Scientist: The target is a DUF2794 domain-containing protein: MNMSPPSPFSAGQAPTQVAFDRREMAVILGLYGRMVAAGEWRDYGISMLSDMAVFSVFRRTAEHPLYRIEKRPRLRNRQGMYAVVGMDGQVLKRGQDLTSVLRVLERKLIRVVRPD

The starting antibody Fv, numbered sequentially along each chain, is: VH: QVQLVESGGGVVQPGRSLRLSCAASGFTFSSYGMHWVRQAPGKGLEWVAVIFSDGGGSYSVDSVKGRFTISRDNSKNTLFLQMNSLRAEDTAVYYCAKNKGPRFLLGAMDVWGQGTTVTVSS VL: QSVLTQPPSVSAAPGQKVTISCSGSSSNLRYHAASWYQQLPGTAPKLLIYDNNKRPSGIPDRFSGSKSGTSTTLGITGLQTGDEADYYCGTLDVSLVAIVFGGGTKLTVL

Folding the sequences together gives this model.
């Protein structure tokens, strides 16, 4: 009888994929929850790719992402592993500390009533 | 239409291993996160683990960390739970469950299997 | 000790209304959507409410949900004997990076 797939792995043990660890995910989901409660965000997606992990934020389910939160380990010793990217592909903030990088999005929370 | 069927439960001694399977049908399995939830006899629901749609990341409850491993084979529409170093307190009905939205990975679970029973006793 | 606190039981007569409370914290219900599940005797759980107050297709509108602060409430009107079940609230807890459930509430229809 053929058995199940070769072996189970925990997060971060699969070959070639970048993931957010538990601490990183807690920080991101904490911000996400506050932004949803403020009425700014409605949906998210997560992608785990060979060179990066991406948390995509949406205003509506069927639209392009409003923001992307990226983790690129290859940039750890250069411009910084974490970034927030806007709809047009512009890097809004990059750095080594995820909480510090995400502050750019928390400033937008302060402006939630009239962002423009 | 959407259906989840668990298998692989049984009676085992403490310290042994079991592997649970969950066969999925009626939806695009590779688009959704999947969960394991257990329920000890006469007790409430306890979330055990989740795996992302692409199989790259997972999270689990602290009481099973290092002992249980969630995995998936998207080509066979199958979710797995490898349970090692089983203890009496792992005795439960184990359910697999589908995450409701393709992008709401840690959200509501909209489809559940009927469960498979694991009994750990001497 | 459940992360989410529910009364262990509630009861009401057929045709009446009942509410079931679920209390959490700032790491879960304050900012994250509540869900509710029904478990009929001997069966698997079934989703009743998601996103605080939305019903999946096939769930009658006599089931309702709400969330305020760190608490969520399930409301059931027009009680039927077939509603006799265990009811669980659930949500994301960001500190644990986990789904957490309440301890469950047994509804008895007398």
């Amino acid at each position: 009888m053929n058995m199940s797939p070769p072996s189970p792995f925990s997060a971060g043990q699969a070959p070639t994929q970048v993931a957010f660890d538990r601490r990183e995910m807690a920080v991101i989901l904490g911000l996400y929850g506050r932004m949803v409660a403020a009425g700014e965000w409605r949906d998210y997606g997560i992608s785990m790719l060979s060179d990066m992990a991406v948390f995509s934020v949406f205003r509506r389910t069927a639209e392009h992402p409003l923001y992307r939160i990226e983790k690129r380990p290859r940039l750890r010793n250069r411009q910084g592993m974490y970034a927030v990217v806007g709809m047009d592909g512009q890097v809004l903030k990059r750095g080594q500390d995820l909480t510090s990088v995400l502050r750019v999005l928390e400033r937008k929370l302060i402006r939630v009533v009239r962002p423009d | 239409q959407v259906q989840l069927v668990e298998s692989g439960g049984g009676v085992v001694q403490p310290g042994r291993s079991l592997r649970l399977s969950c066969a999925a049908s009626g939806f695009t399995f590779s688009s959704y996160g999947m969960h394991w939830v257990r329920q000890a006899p006469g007790k409430g629901l306890e979330w055990v683990a989740v795996i992302f749609s692409d199989g790259g990341g997972s999270y689990s409850v602290d009481s099973v960390k290092g002992r249980f491993t969630i995995s998936r084979d998207n080509s066979k529409n199958t979710l797995f739970l490898q349970m090692n170093s089983l203890r009496a307190e792992d005795t439960a009905v184990y359910y697999c469950a589908k995450n409701k939205g393709p992008r709401f990975l840690l959200g509501a679970m909209d489809v559940w299997g009927q469960g498979t029973t694991v009994t750990v006793s001497s | 000790q459940s992360v989410l606190t529910q009364p262990p039981s509630v009861s009401a007569a057929p045709g009446q209304k009942v509410t079931i409370s679920c209390s959490g914290s700032s790491s879960n219900l304050r900012y994250h959507a509540a869900s509710w599940y029904q478990q009929l005797p001997g069966t698997a759980p079934k989703l009743l409410i998601y996103d605080n107050n939305k019903r999946p297709s096939g769930i009658p509108d006599r089931f309702s949900g709400s969330k305020s602060g760190t608490s969520t409430t399930l409301g059931i009107t027009g009680l039927q004997t077939g509603d006799e079940a265990d009811y669980y609230c659930g949500t994301l807890d960001v500190s644990l990076v986990a789904i957490v459930f309440g301890g469950g509430t047994k509804l008895t229809v007398l």

Every structure and outcome here is a computed prediction, unconfirmed by experiment.

Gain, loss or no change from light-chain Tyr31 to Thr with Leu96 to Phe?

Colleague: A predicted loss. In CDR-L1, Tyr31 lies against the target helix at Gly33, Arg34 and Ala37, whereas the shorter Thr only grazes Gly33 and Arg34. Position 96 in CDR-L3 keeps its backbone hydrogen bond to target Arg22. The missing ring is the likelier cause, though the edits come together.

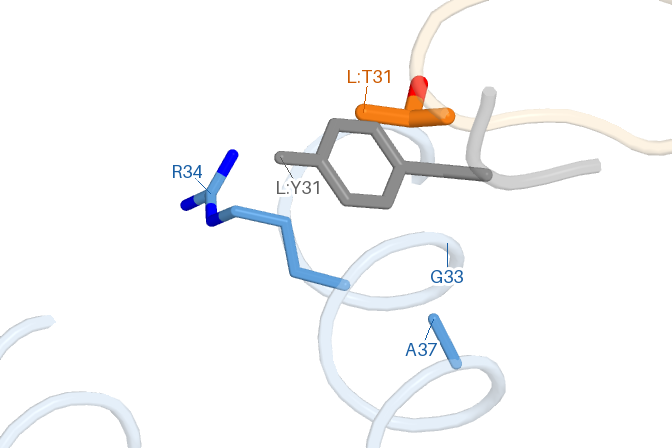
Light-chain Tyr31 to Thr, with the old side chain gray, the new one orange, and target Gly33, Arg34 and Ala37 blue. The close-ups each come from a single predicted structure, whose polar contacts are dashed; only those that persist from model to model count as bonds in the text.

Scientist: Does the light-chain Tyr31 to Glu variant hold onto the target as well as the start?

Colleague: No, it is predicted to hold less well. Glu rests against target Gly33 and Arg34 and hydrogen-bonds to the Arg34 backbone, but misses Ala37. The binder shifts and adds packing elsewhere, apparently too little to replace a broad aromatic face on the helix.

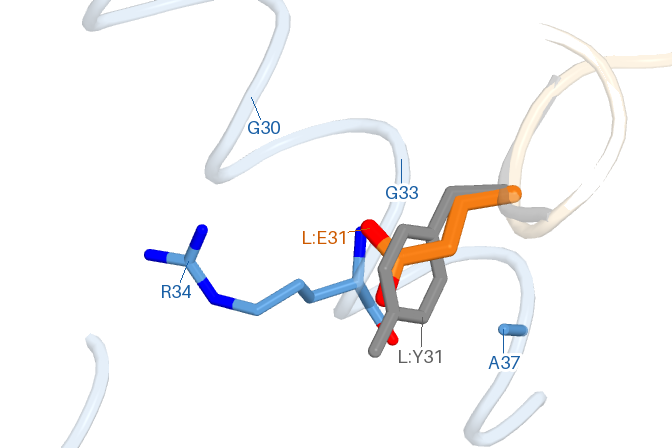
Light-chain Tyr31 to Glu beside target Gly30, Gly33, Arg34 and Ala37.

Scientist: Consider heavy-chain Asp54 to Asn and Arg103 to Ser, with light-chain His32 to Phe. Do they raise, lower or preserve binding?

Colleague: They roughly preserve predicted binding. Arg103 in CDR-H3 forms a salt bridge with target Asp43 and also contacts Tyr44, Phe58 and Thr61, while Ser keeps only Tyr44. Phe32 in CDR-L1 sits more closely against target Leu29 and Gly33 than His does, and Asn54 in CDR-H2 merely brushes target Ser47 and Met48. Gains and losses may cancel, and the start remains the best design so far.

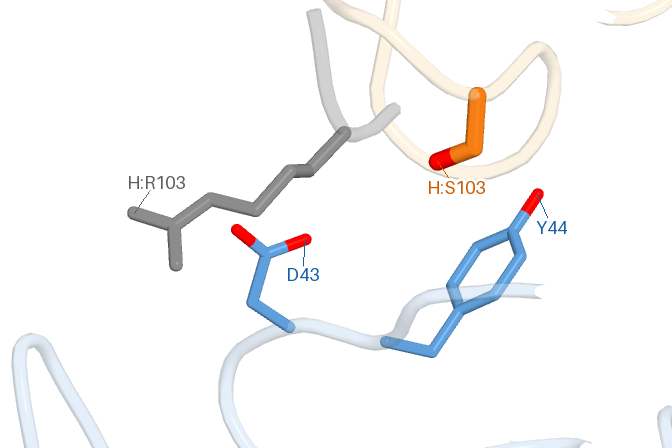
Heavy-chain Arg103 to Ser near target Asp43 and Tyr44, with the old binder laid onto the new pose.

Scientist: Judge heavy-chain Arg103 to Gly and Leu105 to Val, with light-chain Tyr31 to Arg: does binding drop?

Colleague: Yes, predicted binding drops sharply, and the binder cannot be placed reliably. Gly may loosen CDR-H3, where the Leu105 backbone bonds to target Tyr44, while Arg31 would bring positive charge near target Arg34. No single edit can be blamed.

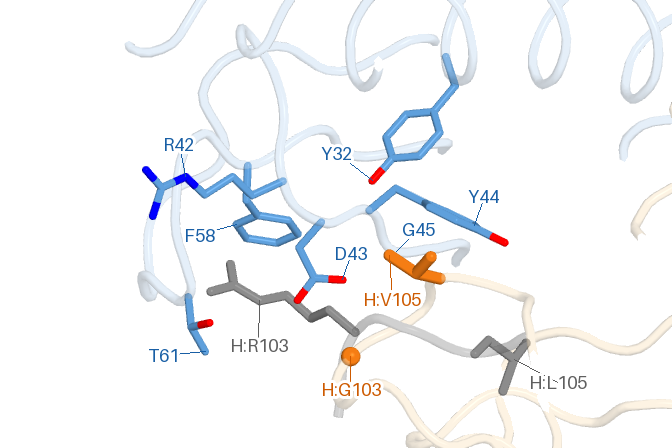
Heavy-chain Arg103 to Gly and Leu105 to Val, with target Asp43, Tyr44, Phe58 and Thr61.

Scientist: Gain, loss or no change from heavy-chain Tyr59 to Phe with light-chain Tyr31 to Arg?

Colleague: A large predicted loss, with no dependable bound structure. Tyr59 in CDR-H2 rests on target Met25 and hydrogen-bonds to the Phe20 backbone. Phe lacks the hydroxyl for that bond, and Arg31 again replaces the ring on the helix, so either could contribute.

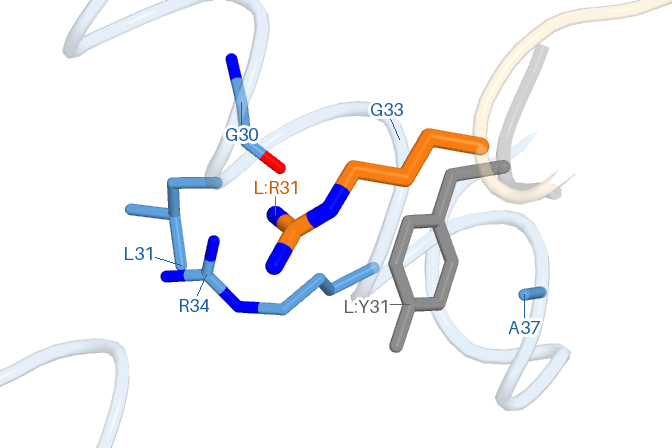
Light-chain Tyr31 to Arg near target Gly33, Arg34 and Ala37, with the variant laid onto the earlier pose.

Scientist: With heavy-chain Gly55 to Ser and Tyr59 to Trp, plus light-chain Val97 to Gln, does the binder hold on as well?

Colleague: No, its predicted hold is far weaker and its position uncertain. Gly55 in CDR-H2 only skims target Gln17, but Val97 in CDR-L3 nestles against target Arg22, Met25 and Ala26. Gln may be too long and polar there, and Trp59 gives up the hydroxyl, though their effects cannot be separated.

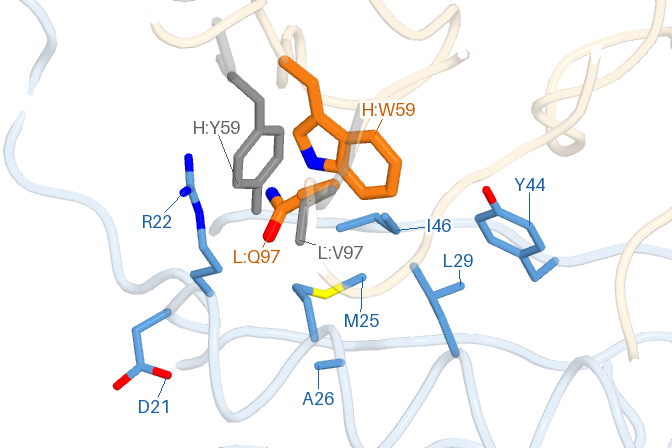
Heavy-chain Tyr59 to Trp and light-chain Val97 to Gln, with target Arg22, Met25, Ala26 and Ile46.

Scientist: Consider light-chain Tyr31 to Gln. Does it raise, lower or preserve binding?

Colleague: It lowers predicted binding. Gln keeps only the packing against target Gly33. As the binder moves, heavy-chain Arg103 loses its salt bridge to target Asp43, and heavy-chain Lys65 approaches the similarly charged target Arg22. Like Thr and Glu, Gln seems unable to cover the helix as Tyr does.

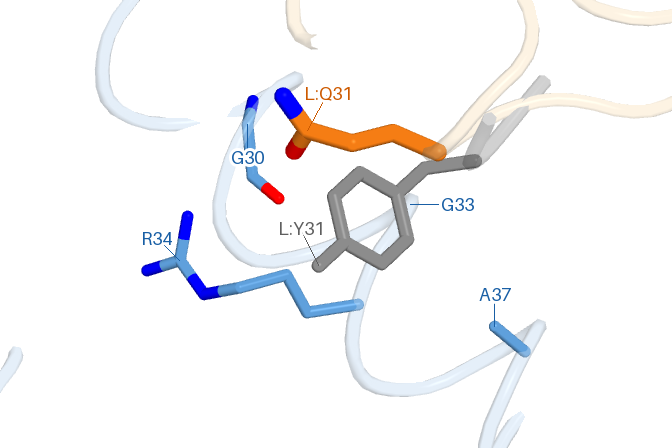
Light-chain Tyr31 to Gln beside target Gly33, Arg34 and Ala37.

Scientist: Judge the heavy-chain Gly55 to Pro variant: does binding drop?

Colleague: No, predicted binding holds about steady. Pro trades a glancing contact with target Gln17 for packing against Ser47, but the binder shifts and light-chain Tyr31 leaves target Ala37. The exchange appears even, and the edit is not kept.

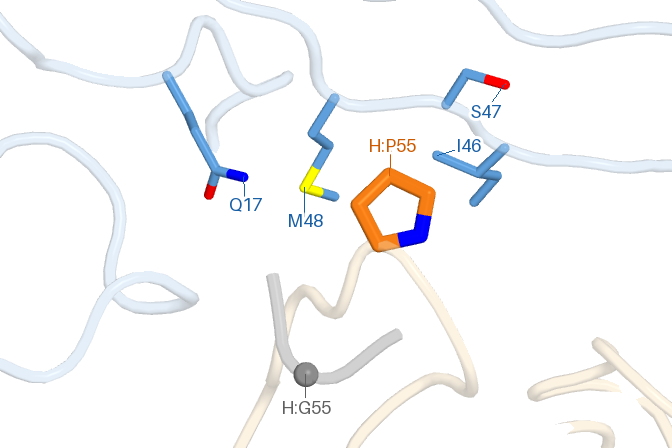
Heavy-chain Gly55 to Pro near target Gln17 and Ser47, with the old binder laid onto the new pose.

Scientist: Gain, loss or no change from light-chain Val97 to Glu?

Colleague: A large predicted loss, leaving no trustworthy placement. Nearby target Arg22 might seem to invite an acid, but Val also fits against Met25 and Ala26. Burying a charge on that nonpolar patch probably costs more than a salt bridge could repay.

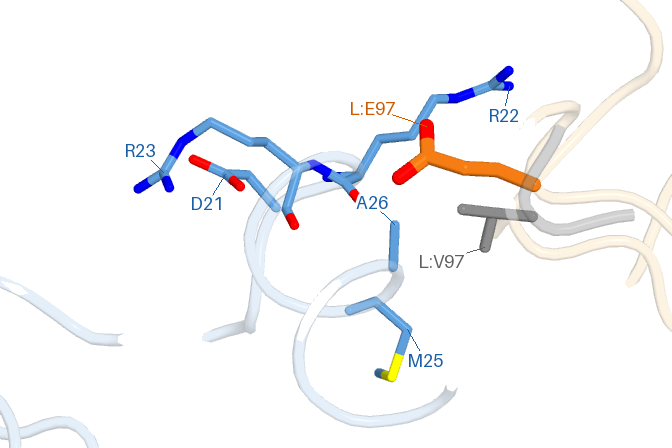
Light-chain Val97 to Glu near target Arg22, Met25 and Ala26, with the variant laid onto the earlier pose.

Scientist: Does the design with heavy-chain Gly57 to Ala and light-chain Leu96 to Glu hold on as well?

Colleague: Yes, about as well in the prediction. Ala57 in CDR-H2 firms up a faint contact with target Met48. Glu96 bonds to target Arg22 through its backbone, as Leu does, which may explain why a charge is tolerated here. Neither edit is carried forward.

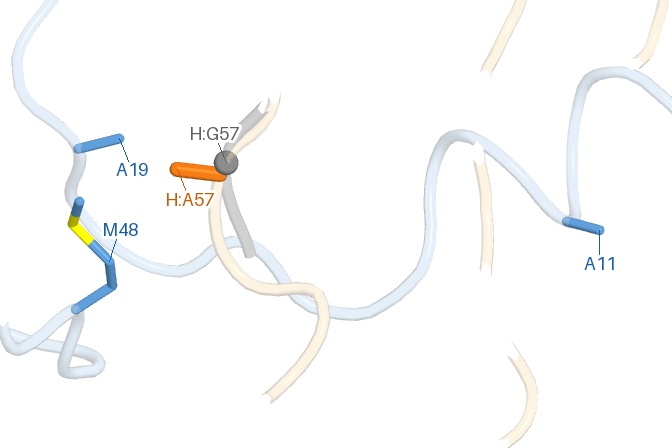
Heavy-chain Gly57 to Ala beside target Ala11, Ala19 and Met48.

Scientist: Consider light-chain Val94 to Ala. Does it raise, lower or preserve binding?

Colleague: It raises predicted binding, making this the best design so far. Both residues touch target Leu29 from CDR-L3, but the binder resettles and heavy-chain Leu105 gains packing against target Tyr44. Heavy-chain Lys65 and light-chain Lys54 also approach target Arg22 and Arg42, respectively, which should be unfavorable. The smaller side chain may ease the fit, though the contacts explain this only partly.

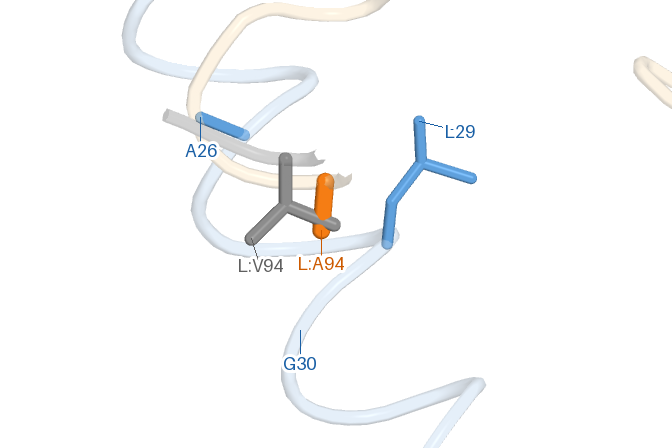
Light-chain Val94 to Ala beside target Ala26, Leu29 and Gly30.

Scientist: Judge heavy-chain Tyr59 to His on that design: does binding drop?

Colleague: Yes, predicted binding drops steeply. His loses the hydrogen bond to the target Phe20 backbone and scarcely reaches Met25. Although it can donate a hydrogen bond, it is probably too short to do so here.

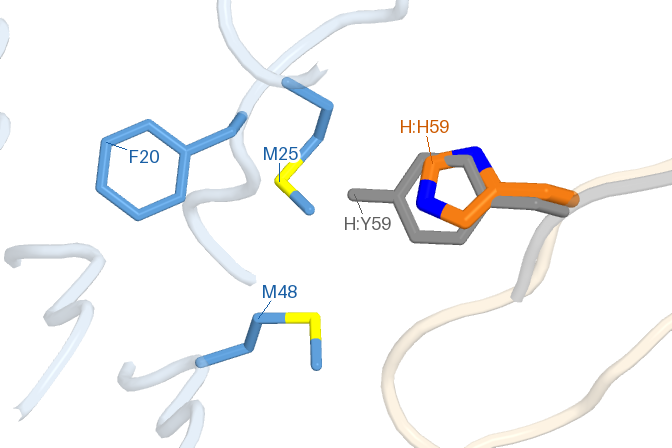
Heavy-chain Tyr59 to His beside target Phe20, Met25 and Met48.

Scientist: Gain, loss or no change from heavy-chain Tyr59 to Trp?

Colleague: A predicted loss. Trp spreads over target Met25, Leu29 and Ile46 but makes no bond to Phe20. The binder shifts, breaking backbone hydrogen bonds from heavy-chain Ser60 to target Arg22 and from heavy-chain Leu106 to target Tyr44. Extra nonpolar contact apparently does not compensate.

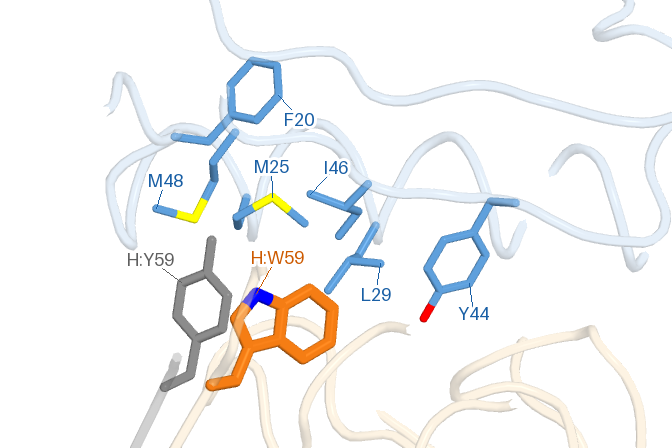
Heavy-chain Tyr59 to Trp among target Phe20, Met25, Leu29 and Ile46.

Scientist: With heavy-chain Gly56 to Asn and Phe104 to Ser, does the binder hold on as well as the best design so far?

Colleague: Yes, and it is predicted to hold even better, so both edits join light-chain Ala94. Phe104 in CDR-H3 only brushes target Tyr44 in the preceding design. Ser settles against it, pairs with it backbone to backbone, and hydrogen-bonds to target Asp43. Asn56 in CDR-H2 stays peripheral, and light-chain Leu96 loses its bond to target Arg22. A small residue may let the loop approach the strand, though Ser104 is not tested alone.

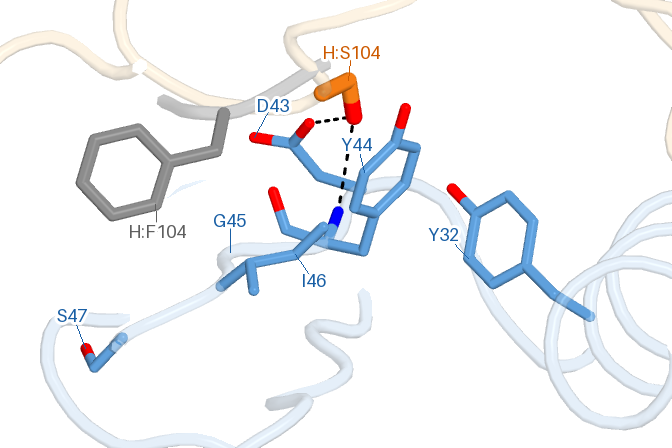
Heavy-chain Phe104 to Ser beside target Asp43, Tyr44 and Gly45.

Scientist: Consider heavy-chain Phe52 to Leu, Leu105 to Ile and Leu106 to Phe. Do they raise, lower or preserve binding?

Colleague: They raise predicted binding, and all are kept. Leu52 in CDR-H2 still covers target Ile46 and Met48, and Ile105 still meets Ile46. Positions 105 and 106 retain their backbone bonds to target Tyr44, while Phe106 newly reaches target Leu29. Heavy-chain Arg103 gains a bond to the target Glu63 backbone, though it and Ser104 lose contacts with target Asp43. The added nonpolar packing plausibly helps, but the credit belongs to the set.

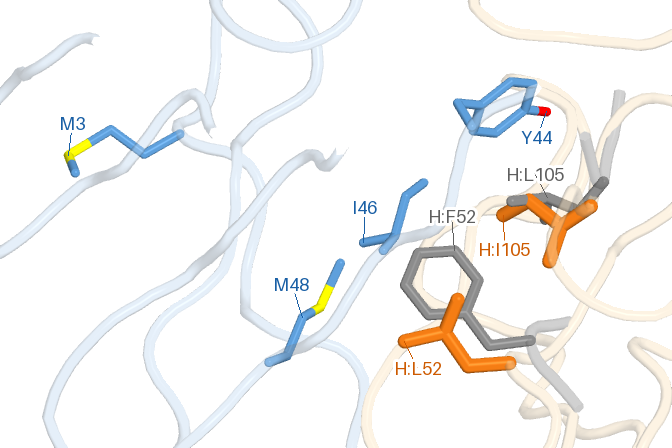
Heavy-chain Phe52 to Leu and Leu105 to Ile, with target Tyr44, Ile46 and Met48.

Scientist: Judge light-chain Tyr31 to Thr, Leu96 to Glu and Val97 to Trp: does binding drop?

Colleague: Yes, predicted binding falls greatly, and no convincing complex emerges. Thr removes the ring from the helix, and Trp may crowd target Arg22, Met25 and Ala26. Leu96 only grazes Arg22, so its replacement seems less suspect, but the edits are not separated.

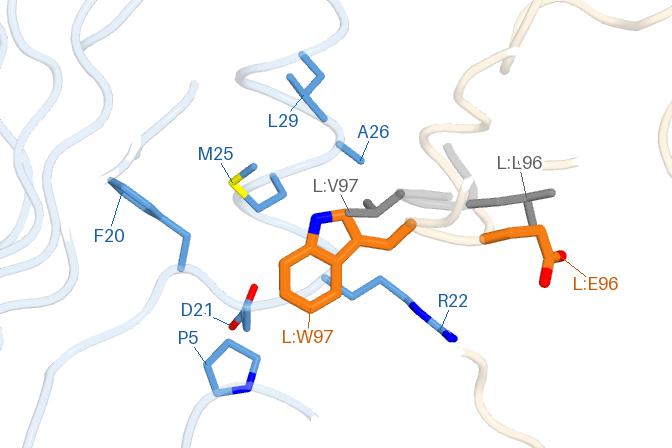
Light-chain Val97 to Trp and Leu96 to Glu, with target Arg22, Met25 and Ala26.

Scientist: Which design ranks best overall?

Colleague: The one combining light-chain Val94 to Ala with heavy-chain Phe52 to Leu, Gly56 to Asn, Phe104 to Ser, Leu105 to Ile and Leu106 to Phe. It is predicted to bind far better than the start, with a confidently modelled interface: VH: QVQLVESGGGVVQPGRSLRLSCAASGFTFSSYGMHWVRQAPGKGLEWVAVILSDGNGSYSVDSVKGRFTISRDNSKNTLFLQMNSLRAEDTAVYYCAKNKGPRSIFGAMDVWGQGTTVTVSS VL: QSVLTQPPSVSAAPGQKVTISCSGSSSNLRYHAASWYQQLPGTAPKLLIYDNNKRPSGIPDRFSGSKSGTSTTLGITGLQTGDEADYYCGTLDASLVAIVFGGGTKLTVL

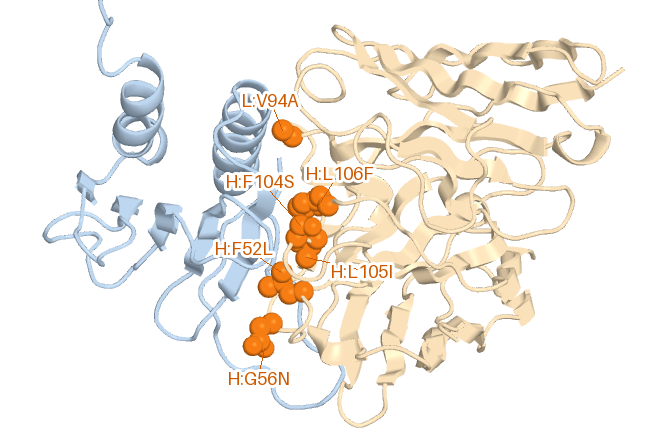
The whole final complex, with the target pale blue, the binder pale orange, and side chains that differ from the start as orange spheres.

Scientist: What does this target want from a binder?

Colleague: Along the target strand, the predictions favor backbone hydrogen bonds from heavy-chain positions 104 to 106 to Tyr44. The best combination has a small Ser at 104 and nonpolar side chains at heavy-chain 52, 105 and 106, covering target Ile46, Met48 and Leu29. Heavy-chain 59 favors Tyr, which reaches the target Phe20 backbone while resting on Met25. Heavy-chain Asp62 pairs with target Arg22, whereas the salt bridge to target Asp43 appears dispensable.

Along the helix, they favor the aromatic light-chain Tyr31, a small Ala94 and a compact, nonpolar Val97. They disfavor His or Trp at heavy-chain 59, polar nonaromatic residues at light-chain 31, and negative charge, or possibly extra bulk, at light-chain 97.